# Shaping an antibody against a bacterial BRCT domain-containing protein

The target is a bacterial BRCT domain-containing protein: MNIRIQNFGENLLNRPSGREAFLMAKAYIFKDIKPTEEIVLDFEEIKVMTPSWLDEFITGIKTEFNNELKYINTENPSVSASLKTILV

The starting antibody Fv, with heavy (HC) and light (LC) chains each numbered sequentially: VH: QVQLVQSGAEVKKPGSSVKVSCKASGGTSNKVQYSWVRQAPGQGLEYLGYILPFLDVINYNEKFKGRVTITADKSTSTAYMELSSLRSEDTAVYYCARSERTGERGLFYKEVWGQGTMVTVSS VL: DVVMTQSPLSLPVTLGQPASISCRSSQSLVDDDGITLLNWFQQRPGQSPRRLIYKASTRASGVPDRFSGSGSGTDFTLKISRVEAEDVGVYYCMQSLTDDWTFGQGTKLEIK

Every structure and outcome here is a computed prediction, and none is a laboratory measurement.

## The HC CDR3 loop

Does HC L107Y make this a better or a worse binder? Neither: predicted binding stays comparable. The leucine only grazes target Y28, and the tyrosine does the same. A larger aromatic side chain seems to offer little when it finds no extra surface to lie against. The starting sequence remains the working design.

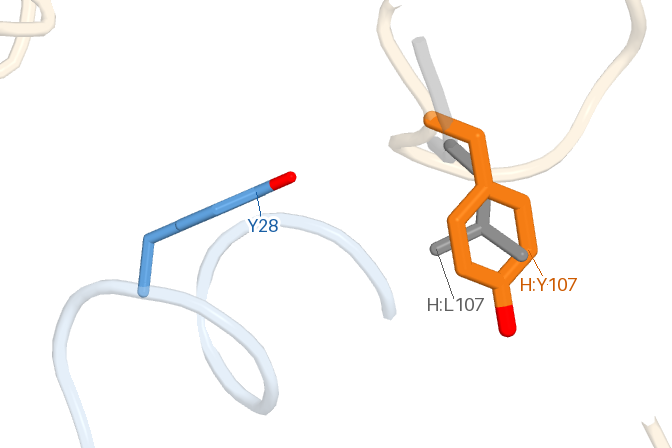
HC L107Y is shown beside target Y28, with the old side chain in gray, the new one in orange and the target's residues in blue. In every panel, a dashed line is a polar contact in that particular model; a bond that most other predictions lack is treated as absent in the text.

Does HC R101S help or hurt? It helps predicted binding. The arginine lies against target E20 and M24 and forms a salt bridge with E20, whereas the serine only brushes them. Lost contacts do not explain a gain, though fitting a long, flexible arginine here may cost more than its salt bridge returns. HC S101 joins the working design.

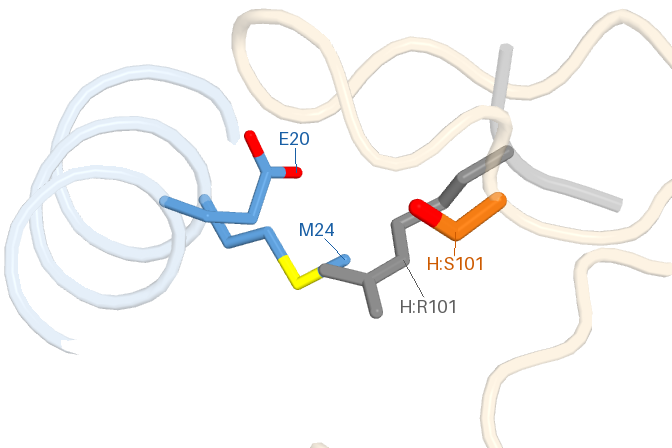
HC R101S is shown with target E20 and M24.

Is binding enhanced by HC G103Y + HC R105G + HC F108L + LC D33T? No, it is predicted to be greatly diminished. Beforehand, HC G103 skims target E20, HC R105 rests on target L23, HC F108 covers target M24 and Y28, and LC D33 in CDR1 forms a salt bridge with target K26. The variant cannot be placed reliably on the target, so its contacts are unknown. Losing a ring and a charge pair could both matter, but no single mutation can be blamed. None is kept.

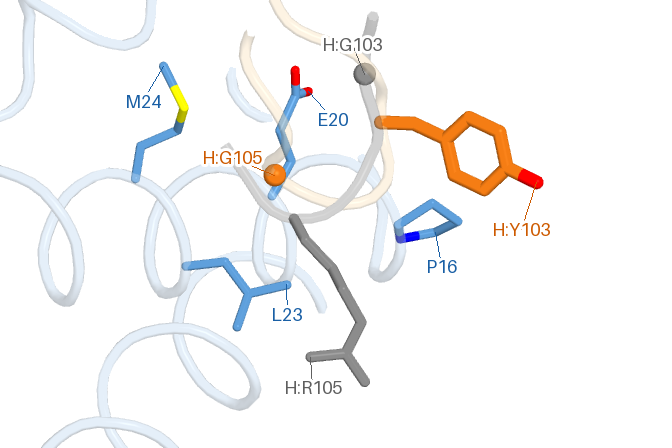
HC R105G + HC G103Y is shown with target P16, E20, L23 and M24.

Is the HC F108Y variant a poorer binder than the working design? Yes, it is modelled as poorer. Phenylalanine presses against target M24 and Y28, while tyrosine keeps only Y28. The added hydroxyl may be awkward in this largely nonpolar spot, and the phenylalanine stays.

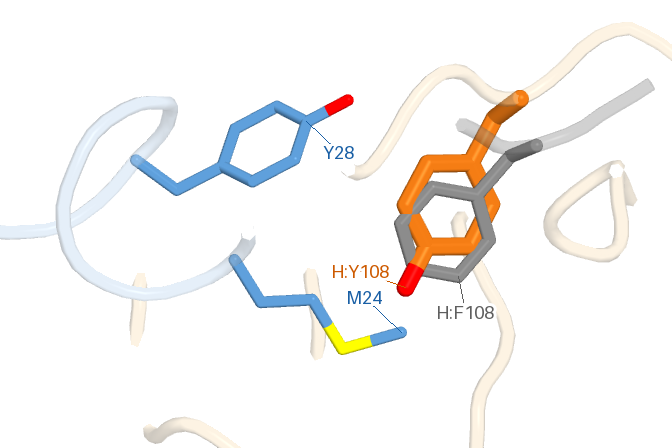
HC F108Y is shown with target M24 and Y28.

## Around target Y28 and L23

After HC Y50L, does the binder attach better than before? No, it is expected to attach less well. The tyrosine, in HC CDR2, sits against target Y28, but the leucine makes no lasting contact with the target. The reach and flat face of the ring probably matter here, and the working design keeps it.

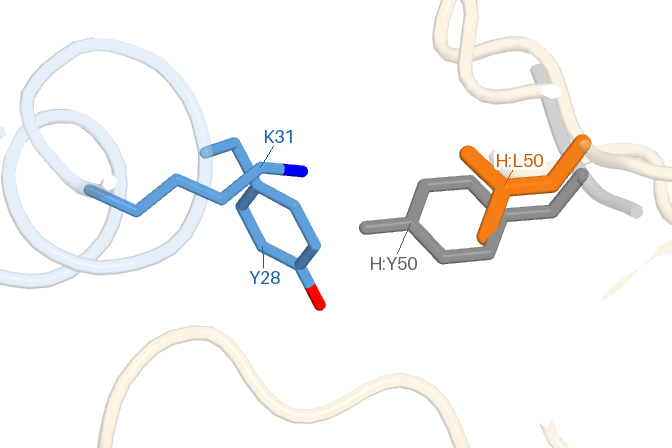
HC Y50L is shown with target Y28 and K31.

Would you expect a better or a worse binder from HC L55Y + HC R105I + HC F108Y + LC D33F? The prediction is a far worse one. HC L55, in CDR2, nestles among target F8, Y28 and I29. The other mutations replace the residues that meet target L23, M24, Y28 and K26, and no dependable bound arrangement emerges afterward. HC F108Y is unfavorable alone, and LC F33 cannot form a salt bridge, but each one's share of the loss is unknown. The set is dropped.

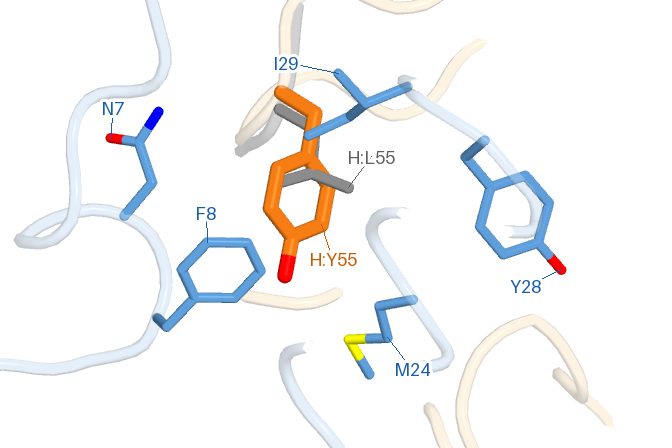
HC L55Y is shown with target N7, F8, M24, Y28 and I29, with the variant laid onto the earlier design's pose.

Does HC R105D help or hurt? It helps greatly in the prediction. The arginine in HC CDR3 leans on target L23, which the shorter aspartate hardly reaches. Nearby, HC L107 settles against target Y28, while the HC G106 backbone loses its hydrogen bond to that residue. The gain may come from the loop reseating itself or from the reversed charge, since the aspartate shows no new partner of its own. HC D105 is carried forward.

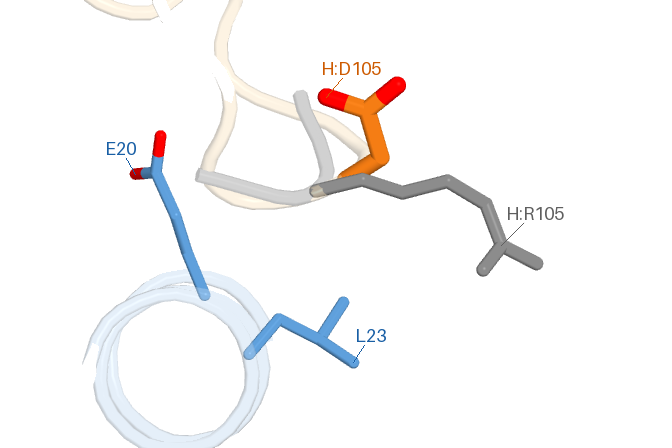
HC R105D is shown with target E20 and L23.

## HC CDR2 and its neighbors

Does HC L55H enhance binding? No, computed binding is diminished. The leucine now contacts target F8 and I29. Histidine keeps both, adds target N7 and M24, and hydrogen bonds to the N7 backbone. Its neighbors shift, however. HC F54 leaves target M24, HC K31 trades its hold on target F8 for packing and a salt bridge with target E20, and HC N30 meets target G9. The new contacts may not repay that disturbance, or the cost of putting a polar ring on a greasy patch. The leucine stays.

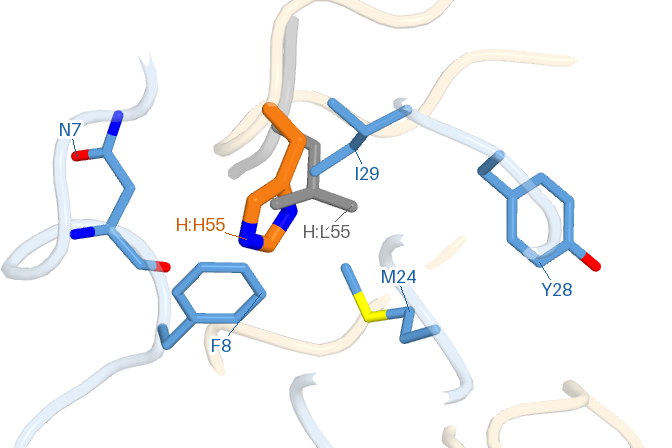
HC L55H is shown with target N7, F8, M24, Y28 and I29.

Is the HC L52I variant a poorer binder than the working design? No, it is predicted to be equivalent. Both isomers lie against target Y28. HC L55 shifts from target I29 to Y28, and HC K31 stops packing against target F8. The position appears to accept either branching pattern, and the working design is unchanged.

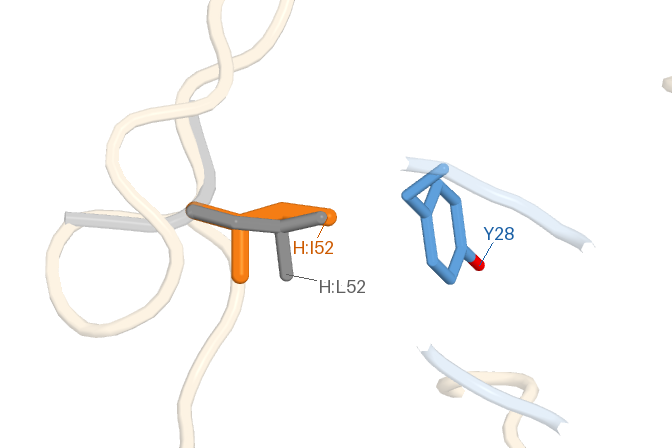
HC L52I is shown with target Y28.

Does the binder attach better after HC K31W + HC F54Y + HC G103N + LC D99E? No, it is expected to attach far less well. In the working design, HC K31 in CDR1 hydrogen bonds to the backbone of target F8, and HC F54 covers target M24. The backbones of HC F54 and G103 hydrogen bond to target N7 and E20, respectively, while LC D99 in CDR3 pairs with target K31. The variant has no trustworthy placement to compare. Every replacement is larger, so crowding is plausible but unproven. None is adopted.

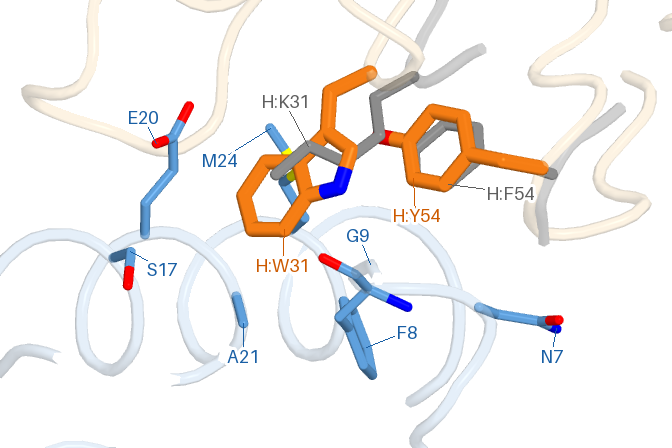
HC K31W + HC F54Y is shown with target N7, F8, G9, S17, E20, A21 and M24.

Does HC F54L + HC L55W + HC D105I + HC G106E give a better or a worse binder? A much worse one, as modelled. HC L54 keeps the backbone hydrogen bond to target N7 but rests on N7 instead of M24. HC W55 spreads beyond target F8 and I29 onto N7 and M24. HC I105 moves closer to target L23, while HC E106 loses the glycine's light touch on the target helix. HC L107 also slips from target Y28 to M24, which HC F108 leaves. The added bulk may unsettle both loops, and the set is discarded.

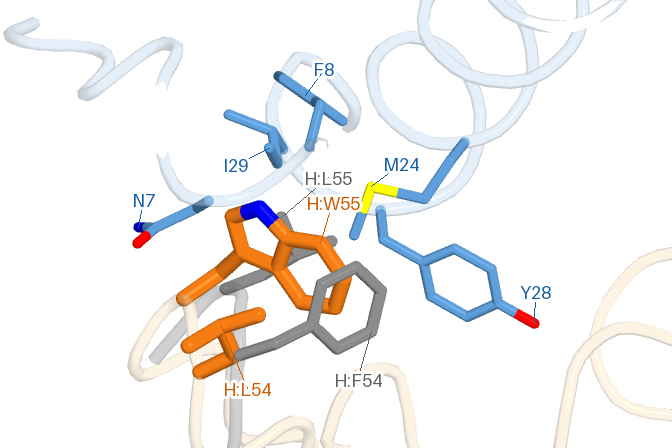
HC L55W + HC F54L is shown with target N7, F8, M24, Y28 and I29.

## Along the target from E20 to K31

Does HC S101D help or hurt? It hurts predicted binding. In the current working design, the serine hydrogen bonds to target E20. Aspartate puts a negative charge beside that glutamate, and the bond from the HC G103 backbone to E20 disappears too. Repulsion probably outweighs the aspartate's new contact with target M24 and a hydrogen bond gained between HC Y50 and target K31. The serine stays.

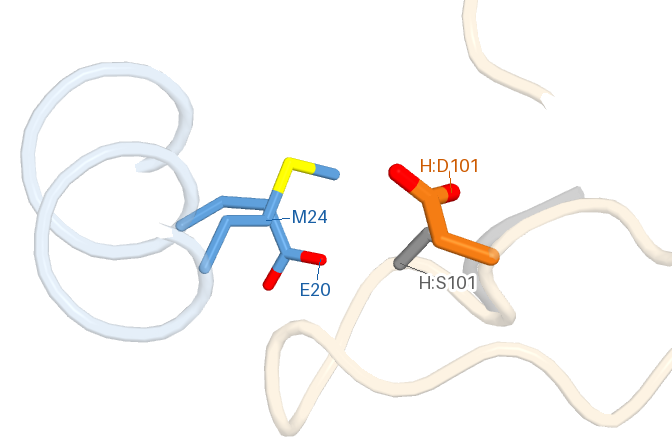
HC S101D is shown with target E20 and M24.

Is binding enhanced by HC L52H? No, it is computed to fall sharply. Histidine lies against target Y28 as leucine does, HC L55 moves from target I29 to Y28, and HC D56 gains a hydrogen bond to target N7. These contacts do not explain so large a loss. Since isoleucine is tolerated, the cost may lie in burying a polar ring. The mutation is not kept.

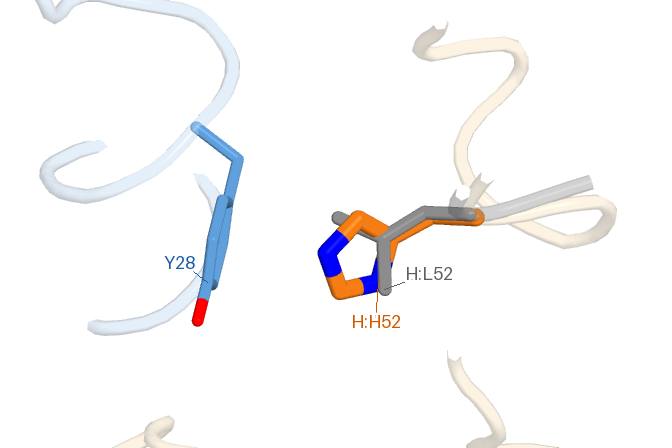
HC L52H is shown with target Y28.

Is HC Q33M + HC L52I + HC L107R + LC T98V a poorer binder than the working design? No, it is predicted to be better. In HC CDR1, methionine rests firmly on target Y28, which glutamine only grazes. HC I52 stays on Y28, and HC R107 extends the leucine's coverage from target Y28 to A27. LC position 98 has no stable target contact before or after.

Elsewhere, LC D99 gains packing against target K31. HC K31 and L55 lose theirs against target F8 and I29, respectively, and HC G103 loses its bond to target E20. Fuller enclosure of target Y28 is a plausible reason for the gain, but this step does not isolate a cause. All four mutations enter the working design.

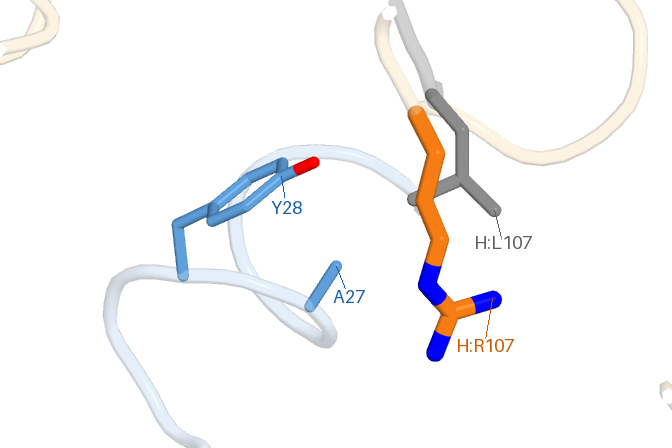
HC L107R is shown with target A27 and Y28.

After HC D56L + HC D105G + HC F108Y + LC D99T, does the binder attach better? No, it is expected to attach far less well. HC L56 gives up the hydrogen bond to target N7. LC T99 still touches target K31 and removes a like charge near target D32, but it loses the salt bridge to K31. HC G105 only skims target L23 and A27. HC Y108 keeps target M24 and Y28, yet HC R107 comes away from target A27 and Y28. The polar and packing losses probably add up, and the working design stands.

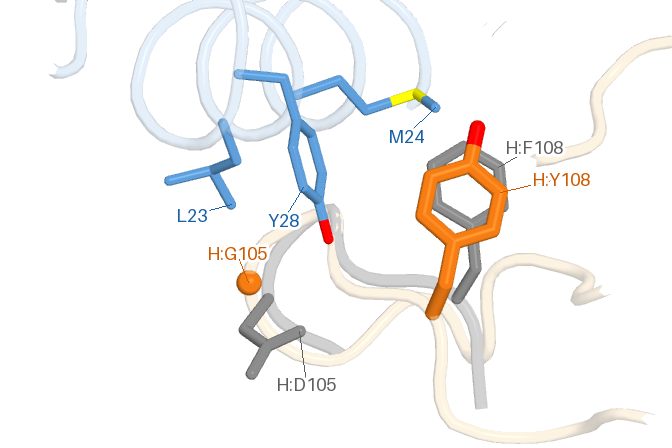
HC F108Y + HC D105G is shown with target L23, M24 and Y28.

## The whole interface

The best design carries HC Q33M + HC L52I + HC R101S + HC R105D + HC L107R + LC T98V. It is predicted to bind far better than the start, and its interface is modelled with confidence.

Its sequence is: VH: QVQLVQSGAEVKKPGSSVKVSCKASGGTSNKVMYSWVRQAPGQGLEYLGYIIPFLDVINYNEKFKGRVTITADKSTSTAYMELSSLRSEDTAVYYCARSESTGEDGRFYKEVWGQGTMVTVSS VL: DVVMTQSPLSLPVTLGQPASISCRSSQSLVDDDGITLLNWFQQRPGQSPRRLIYKASTRASGVPDRFSGSGSGTDFTLKISRVEAEDVGVYYCMQSLVDDWTFGQGTKLEIK

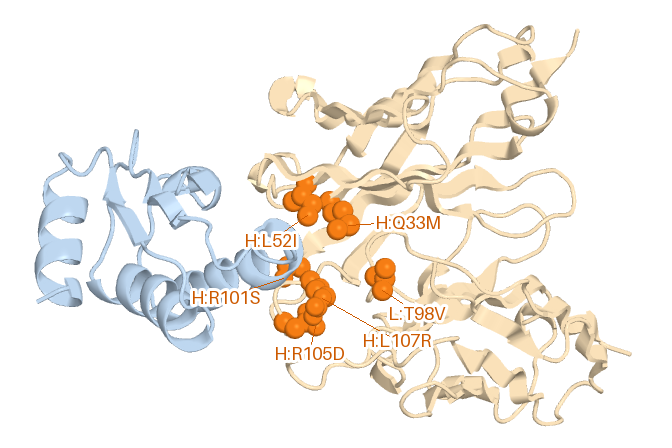
The final complex is shown with the target in pale blue, the binder in pale orange and the side chains that differ from the start as orange spheres.

The predictions favor a largely nonpolar enclosure of target Y28, formed here by HC M33, Y50, I52, V57, R107 and F108. Within it, they prefer tyrosine to leucine at HC 50, leucine or isoleucine to histidine at HC 52, and phenylalanine to tyrosine at HC 108. HC 107 appears more tolerant. Alongside, HC F54 and F108 cover target M24, and leucine at HC 55 suits target F8.

Around this core, the predictions favor a small, neutral hydrogen-bonding residue at HC 101, facing target E20, and aspartate over arginine at HC 105. The best design also links HC K31 to the backbone of target F8, HC D56 to target N7, LC D32 and D33 to target K26, and LC D99 to target K31, though none of these positions is tested alone.

They disfavor histidine at HC 52 or 55, a negative charge at HC 101, and combined changes that strip the LC aspartates or crowd the HC loops. For this target, the chemical fit of a side chain appears to matter more than how many residues it touches.